# Reshaping a helical minibinder against a transcriptional regulator

The starting design is a 75-residue minibinder that lays its first and third helices against a largely helical target, a transcriptional regulator or possibly one domain of it.

Target sequence: MRNADPETQRRILNRLKRARGQLDGVIAAVENGGSCRDVVTQLAAVSTALDRAGFTIVSNAMKYCITDPEETAKVEDGLTTEELEKLFLALS

Starting binder: MSEREEAKKELYEDMLDLLNEFRKKMKKESGGEGKAEEVEKAMAEFAKKSKDASLDELMKLAKDVAKELIKIAKQ

A model of the two together, with the target as the first chain:
């Protein structure tokens, strides 16, 4: 993400990488005959981790949009407040 | 501190930062004082509802407040 500072980018990447590792654990649990309860619980954790990553991404875009709307439109491929609303609906 | 509690703290702080940025922007806009007041009310409501929220509840609350901020900005 070109509008994210390096620290925000690292946070997003780390959350995505963590979710990927957690998903690998879910796959292994299914392969090894893990209980339905354990698999669903682990899968819910993956879903939550992805949701947190998505919120960080869109909230960062919101901060750029409100503080520098002209610059954000140029860099974020024309993101508007309407498009930000659509992005939050996609995460719902 | 547990991973869950740290996640809630991080989400809470991110949401407060977003709310503060919106409030500052609204106060600087010509005629934006009413919008700033709406943002301040959203900040107070977020703080109140977040005290006892689970991580999942806090995530939903944060998304709802972010949508409200967009509506306020569009007025």
């Amino acid at each position: 993400m070109r509008n994210a500072d390096p620290e925000t980018q690292r946070r997003i990447l780390n959350r995505l990488k963590r979710a990927r590792g957690q998903l690998d654990g879910v796959i292994a649990a299914v392969e090894n005959g893990g209980s339905c309860r354990d698999v669903v619980t682990q899968l819910a954790a993956v879903s939550t981790a992805l949701d947190r990553a998505g919120f960080t991404i869109v909230s960062n875009a919101m901060k750029y949009c409100i503080t520098d709307p002209e610059e954000t439109a140029k860099v974020e491929d024309g993101l508007t407040t309407e498009e930000l609303e659509k992005l939050f609906l996609a995460l719902s | 501190m547990s991973e869950r509690e740290e996640a809630k703290k991080e989400l809470y702080e991110d949401m407060l930062d977003l709310l503060n940025e919106f409030r500052k922007k609204m106060k600087k806009e010509s005629g934006g004082e009413g919008k700033a007041e709406e943002v301040e009310k959203a900040m107070a409501e977020f703080a109140k509802k977040s005290k006892d929220a689970s991580l999942d509840e806090l995530m939903k609350l944060a998304k709802d407040v972010a949508k409200e901020l967009i509506k306020i900005a569009k007025q």

The binder's first helix offers acidic side chains to the target's Arg11, Arg15, Arg18, Arg52 and Lys63. Nonpolar residues from both helices rest on the target's Phe55, Met62 and Phe88, while lysines on the third helix pair with the target's Asp51 and Glu85.

All the structures and effects described here are computed, with predicted complexes judged at their interface, and none is measured. Each design alters the binder and is compared with the parent, the best design up to that point.

## Leu11→Trp

The binder's Leu11 rests against the target's Phe55. Changing it to tryptophan likely disfavors complex formation. The variant has no reliable predicted placement, so its contacts cannot explain the result, though the indole may simply be too bulky here. Leucine stays.

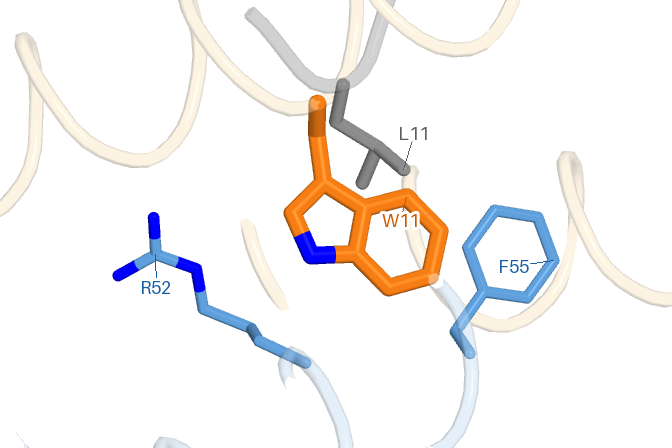
Leu11→Trp near the target's Arg52 and Phe55, with the old side chain in gray, the new one in orange and target residues in blue. In every panel, a dashed line is a polar contact in that particular model; only those that persist from model to model count as bonds in the text.

## Asp14→Leu and Lys74→Tyr

Both original residues form salt bridges, Asp14 with the target's Arg11 and Lys74 with its Glu85. In the double variant, the predicted interaction with the target is preserved. Leu14 lies against the target's Phe55, Thr56 and Ser59, and Tyr74 meets its Thr81. New packing may offset the lost charge pairs, but neither change is kept.

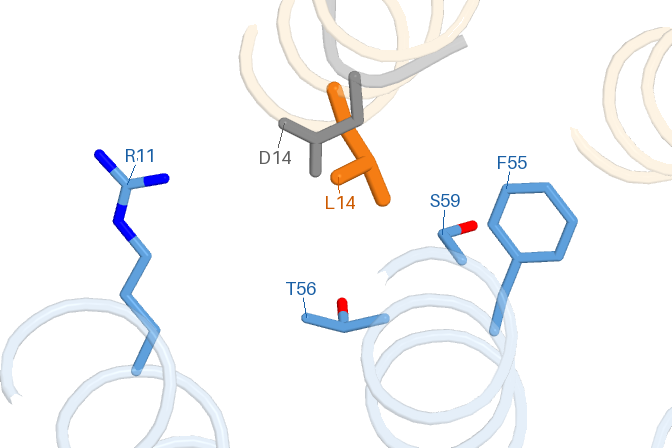
Asp14→Leu with the target's Arg11, Phe55, Thr56 and Ser59.

## Asp14→Glu and Lys63→Phe

Asp14 pairs with the target's Arg11. The binder's Lys63 forms a salt bridge with the target's Asp51 and both touches its Leu91 and hydrogen-bonds to that residue's backbone. All told, this variant is predicted to bind much more strongly.

Glu14, one methylene longer, reaches the target's Arg11 and Arg15 and hydrogen-bonds to its Thr56. Phe63 settles among the target's Phe55, Phe88 and Leu91, a nonpolar setting that plausibly suits a ring better than a charge. Either change could be responsible, and both enter the new parent.

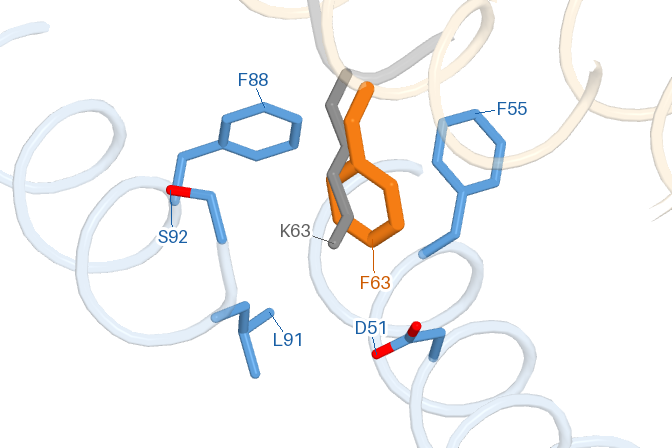
Lys63→Phe with the target's Asp51, Phe55, Phe88, Leu91 and Ser92.

## Phe63→Tyr

Phe63 now sits against the target's Phe55, Phe88 and Leu91. Making it tyrosine likely leaves complex formation unaffected. The ring keeps those neighbors and adds hydrogen bonds to the target backbone at Asp51 and Phe55, which may only repay the cost of taking a hydroxyl out of water. The parent keeps phenylalanine.

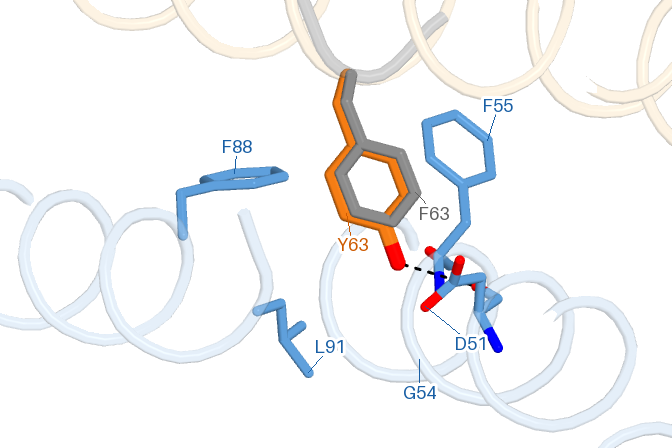
Phe63→Tyr with the target's Asp51, Gly54, Phe55, Phe88 and Leu91.

## Ala66→Gln

The binder's small Ala66 touches the target's Met62 and Phe88. With glutamine here, the modelled interaction is strengthened.

Gln66 keeps both contacts, extends to the target's Phe55 and Val58, and hydrogen-bonds to its Ser59 and the backbone of its Phe55. It seems to fill spare room while finding partners for its amide. Farther off, the binder's Lys25 and Glu29 gain hydrogen bonds around the target's Cys65 and Thr67. This design becomes the parent.

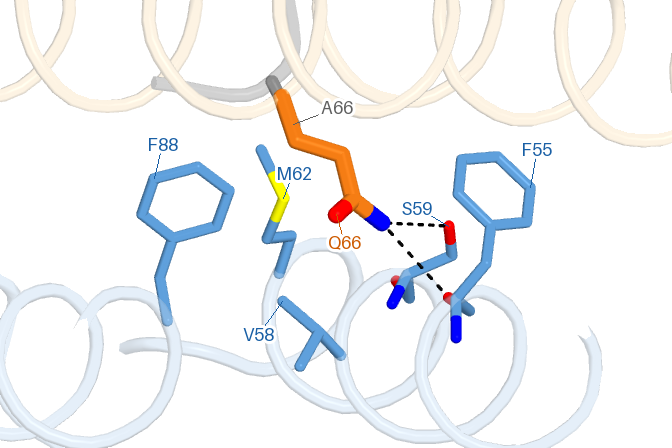
Ala66→Gln with the target's Phe55, Val58, Ser59, Met62 and Phe88.

## Lys67→Phe

In the parent, Lys67 leans on the target's Phe88. Replacing it with phenylalanine likely favors complex formation. The ring contacts the target's Glu85, Phe88 and Leu89, probably covering this mostly nonpolar patch better than a flexible lysine can. The binder's Lys71 also gains a salt bridge to the target's Glu85. Phe67 is carried forward.

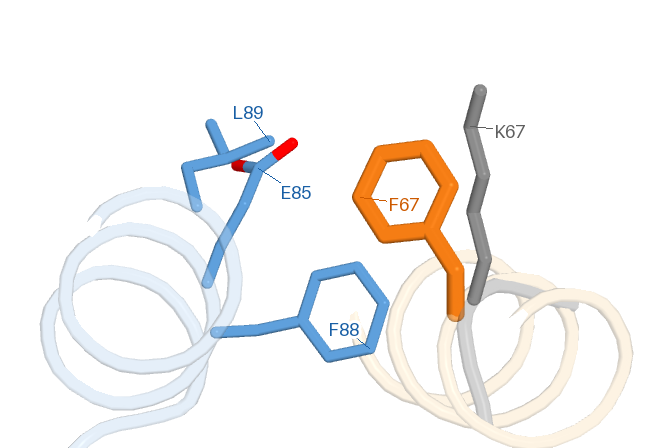
Lys67→Phe with the target's Glu85, Phe88 and Leu89.

## Ile70→Phe

Ile70 nestles among the target's Met62, Leu84, Glu85 and Phe88. In the phenylalanine variant, the predicted interaction is greatly weakened. The ring reaches the target's Ile66 and Thr81 but leaves its Met62, and the binder's Asp17 loses its salt bridge to the target's Lys63. The site appears to fit a compact, branched side chain better than a ring, and Ile70 stays.

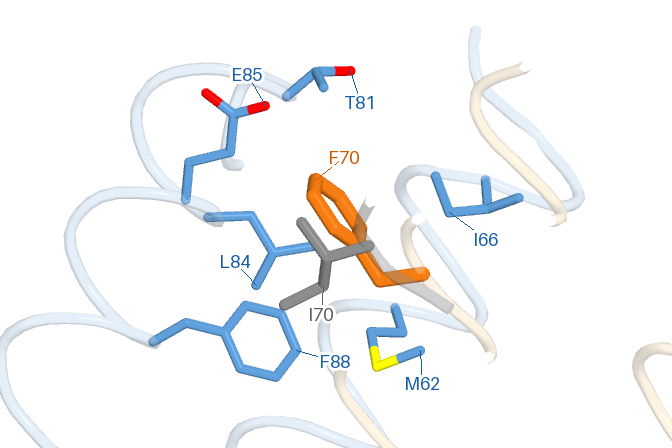
Ile70→Phe with the target's Met62, Ile66, Thr81, Leu84, Glu85 and Phe88.

## Glu10→Tyr and Phe63→Val

Glu10 pairs with the target's Arg15 and Arg52, while Phe63 contacts its Asp51, Phe55 and Phe88. Taken together, the changes are predicted to make binding much weaker. No trustworthy arrangement of the complex emerges. Removing a charge beside the arginines or shrinking the aromatic side chain could each be costly, and both changes are dropped.

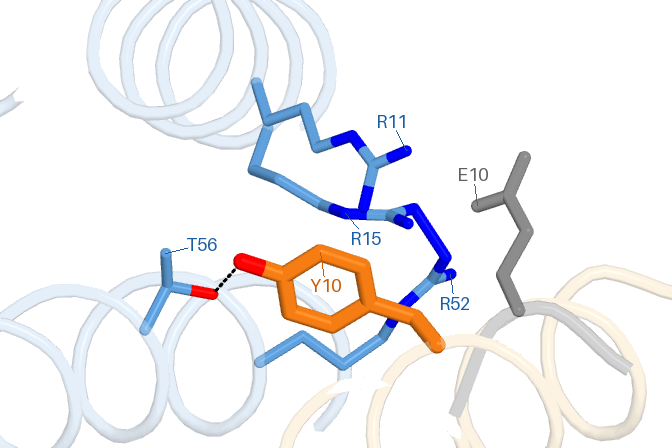
Glu10→Tyr with the target's Arg11, Arg15, Arg52 and Thr56.

## Met15→Asp

The binder's Met15 lies against the target's Phe55. Aspartate here likely disfavors complex formation, and strongly. Asp15 finds no lasting partner, the binder shifts, and its Glu14 and Asp17 lose their links to the target's Thr56 and Lys63. A short, charged side chain is probably a poor neighbor for this aromatic surface, so methionine remains.

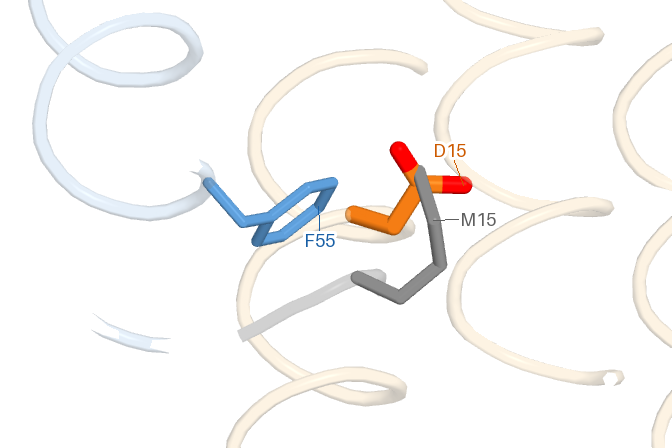
Met15→Asp beside the target's Phe55.

## Glu21→Thr

Glu21 touches the target's Lys63 without forming a salt bridge. With threonine in its place, the computed interaction is preserved. Thr21 makes the same contact, suggesting that the charge matters little. The binder's Lys25 and Glu29 also lose their hydrogen bonds to the target's Cys65 and Thr67 at no evident net cost. The parent is unchanged.

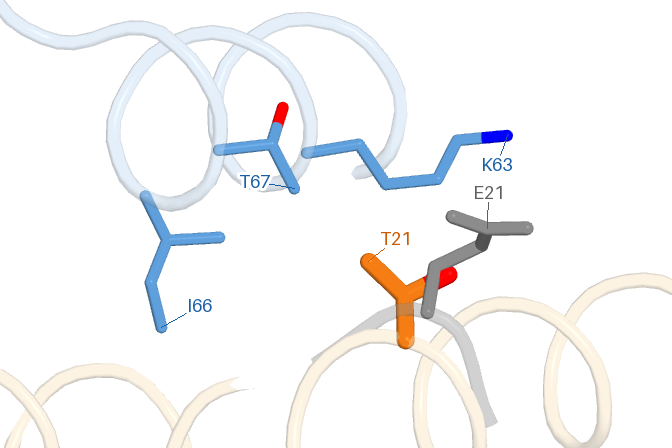
Glu21→Thr with the target's Lys63, Ile66 and Thr67.

## Phe63→Trp and Ile70→Trp

Phe63 contacts the target's Asp51, Phe55 and Phe88, and Ile70 its Met62, Leu84, Glu85 and Phe88. Overall, the double tryptophan variant is expected to bind far more weakly.

Trp63 spreads onto the target's Gly54, Val58 and Leu91, while Trp70 trades the target's Glu85 and Phe88 for its Cys65 and Thr81. Crowding at position 70 would agree with the phenylalanine result there, though Trp63 may contribute too. Neither is kept.

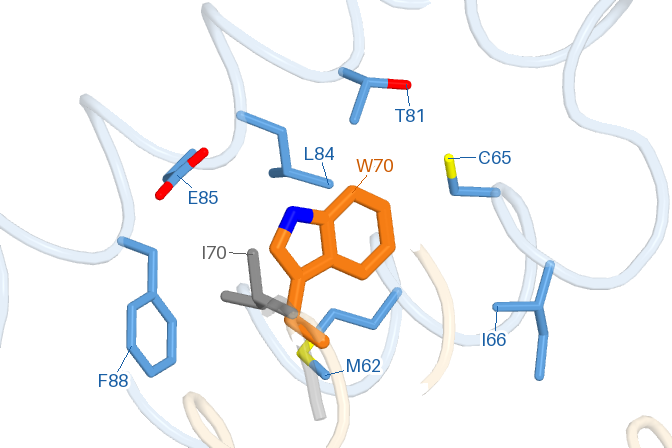
Ile70→Trp with the target's Met62, Cys65, Ile66, Thr81, Leu84, Glu85 and Phe88.

## Met59→Leu

The binder's Met59 lies across the target's Asp51, Arg52 and Phe55. Leucine likely leaves complex formation unaffected. It keeps the first two contacts and gives up the third, perhaps affordably because several other binder residues cover that ring. The parent retains methionine.

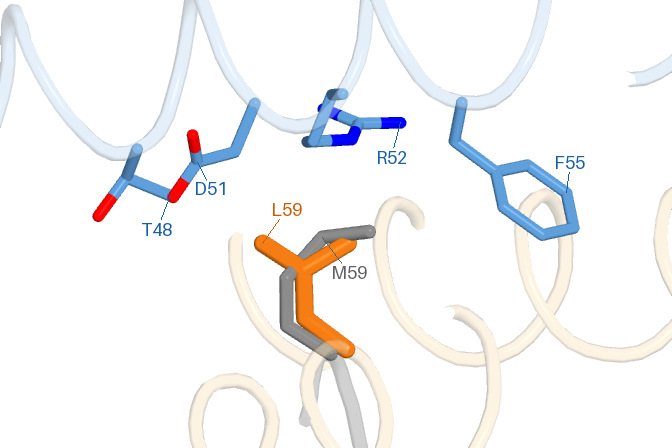
Met59→Leu with the target's Thr48, Asp51, Arg52 and Phe55.

## Glu21→Phe

Glu21, which rests on the target's Lys63, is this time replaced by an aromatic residue. The modelled interaction holds at about the parent's level. Phe21 touches the target's Lys63 and Ile66. Since acidic, small polar and aromatic side chains fare alike, this looks like a permissive edge position. Glu21 stays.

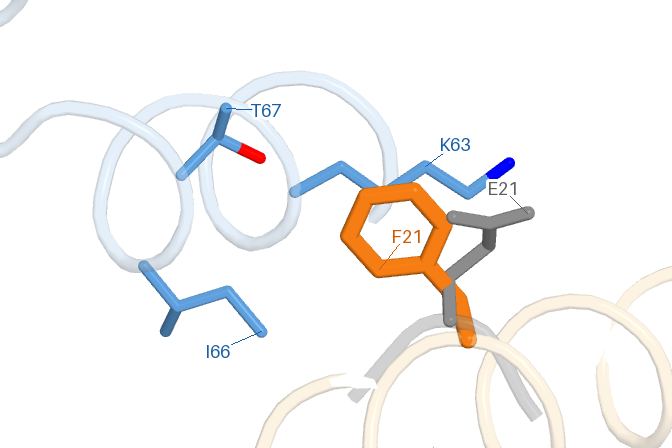
Glu21→Phe with the target's Lys63, Ile66 and Thr67.

## Asp17→Glu and Gln66→Tyr

Asp17 pairs with the target's Lys63. Gln66 hydrogen-bonds to the target's Ser59 and Phe55 backbone, amid its Val58, Met62 and Phe88. All told, this variant is predicted to bind much more weakly.

The binder shifts, leaving Glu17 without a stable contact. Tyr66 touches the target's Phe55, Ser59, Met62 and Ile66 but makes neither of glutamine's hydrogen bonds. The ring may push the helix out of position, although the two changes cannot be separated. Both are discarded.

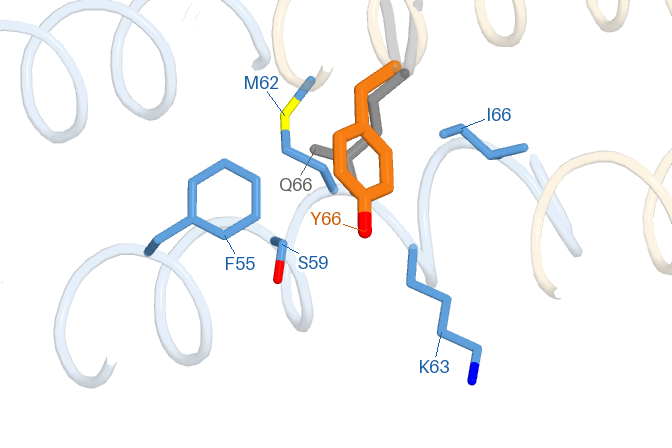
Gln66→Tyr with the target's Phe55, Ser59, Met62, Lys63 and Ile66, the old binder overlaid on the new pose.

## Ala7→Gln

Ala7 only grazes the target's Arg52. Glutamine here likely makes no real difference to complex formation. Gln7 does hydrogen-bond to that arginine, but such a bond may be worth little where water can serve equally well. Alanine is retained.

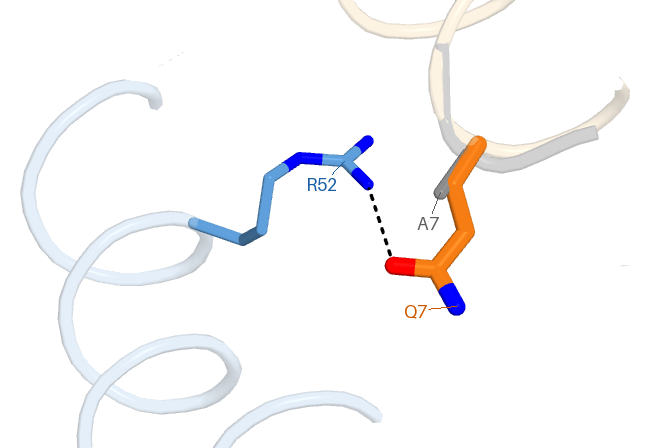
Ala7→Gln beside the target's Arg52.

## Lys25→Glu and Gln66→Met

Lys25 touches the target's Cys65 and hydrogen-bonds to its backbone, while Gln66 combines packing with hydrogen bonds at the target's Phe55 and Ser59. In this variant, the predicted interaction is sharply weakened.

Glu25 moves onto the target's Ile66 and Thr67. Met66 packs against the same residues as glutamine but without the hydrogen bonds. Other designs lose Lys25's bond harmlessly, which casts suspicion on the missing amide, yet the charge reversal could also matter. The parent stands.

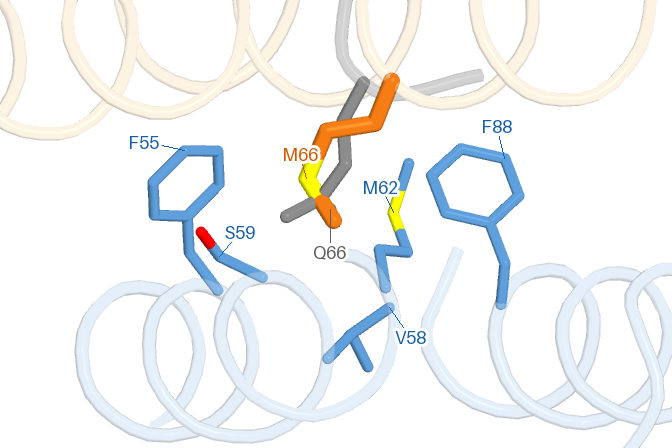
Gln66→Met with the target's Phe55, Val58, Ser59, Met62 and Phe88.

## Met59→Ala and Gln66→Tyr

Met59 covers the target's Asp51, Arg52 and Phe55, and Gln66 sits between its Phe55, Val58, Ser59, Met62 and Phe88. This pair of changes likely disfavors complex formation by a wide margin. The prediction gives no dependable placement from which to read contacts. Tyr66 is common to both poorly faring designs that contain it here and alongside Glu17, but lost packing at position 59 is another candidate. Neither change is adopted.

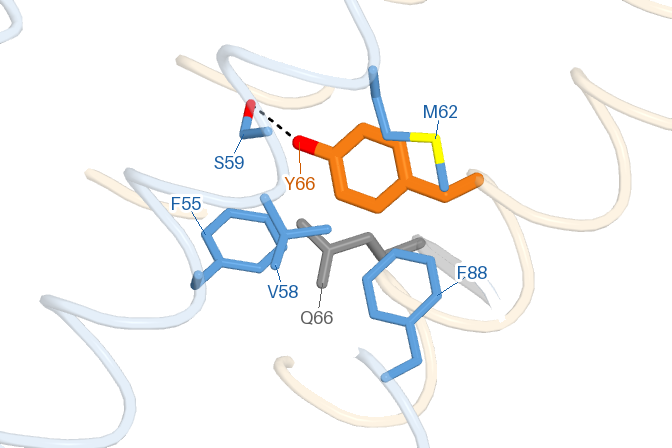
Gln66→Tyr with the target's Phe55, Val58, Ser59, Met62 and Phe88.

## Ala62→Ile and Gln66→Trp

Ala62 and Gln66, a helical turn apart, both touch the target's Phe55, with Gln66 also bonding to its backbone and to the target's Ser59. With both enlarged, the computed interaction is far weaker.

Ile62 holds no consistent contact. Trp66 lies against the target's Phe55, Val58, Ser59 and Phe88 without hydrogen bonds, and the binder's Met15 comes away from that same Phe55. The combined bulk may be more than the site can take, and the parent is kept.

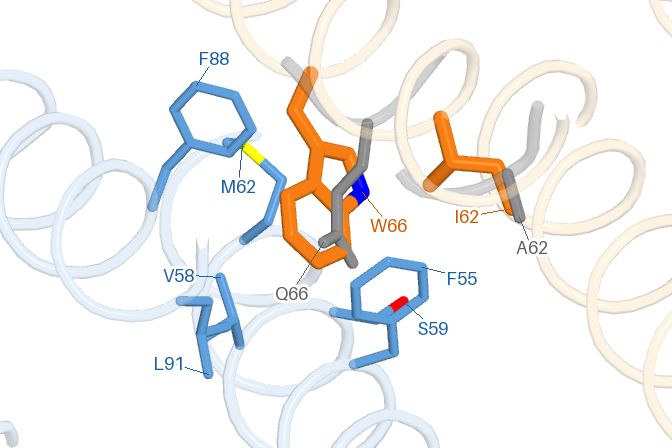
Gln66→Trp and Ala62→Ile with the target's Phe55, Val58, Ser59, Met62, Phe88 and Leu91.

## The final design and what the target wants

The best design carries Asp14→Glu, Lys63→Phe, Ala66→Gln and Lys67→Phe. It has a confidently modelled interface and is predicted to bind far more strongly than the starting design.

Final binder: MSEREEAKKELYEEMLDLLNEFRKKMKKESGGEGKAEEVEKAMAEFAKKSKDASLDELMKLAFDVQFELIKIAKQ

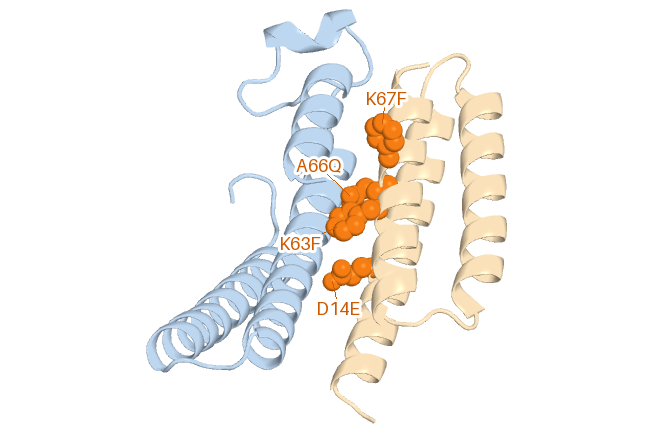
The whole final complex, with the target in pale blue, the binder in pale orange and side chains that differ from the start as orange spheres.

The predictions favor a closely fitted nonpolar core over the target's Phe55, Met62 and Phe88. On the binder, that means phenylalanine or tyrosine at 63, phenylalanine at 67, compact isoleucine at 70, and medium-sized nonpolar residues at 11, 15 and 59. Within that core they favor glutamine at 66, which both packs and hydrogen-bonds. Every replacement for it fares much worse, though always alongside a second change.

Around the core, the favored design places acidic residues at 10, 14 and 17, facing the target's Arg11, Arg15, Arg52 and Lys63, and lysines at 71 and 74 near its Glu85. The individual worth of these salt bridges is less certain, and binder positions 7 and 21 appear tolerant.

The predictions argue against tryptophan at 11, aromatic rings at 70 and a negative charge at 15, and more tentatively against giving up the amide at 66. Extra contacts or hydrogen bonds alone do not ensure a predicted gain: this target seems to reward side chains that fit the available space without displacing their neighbors.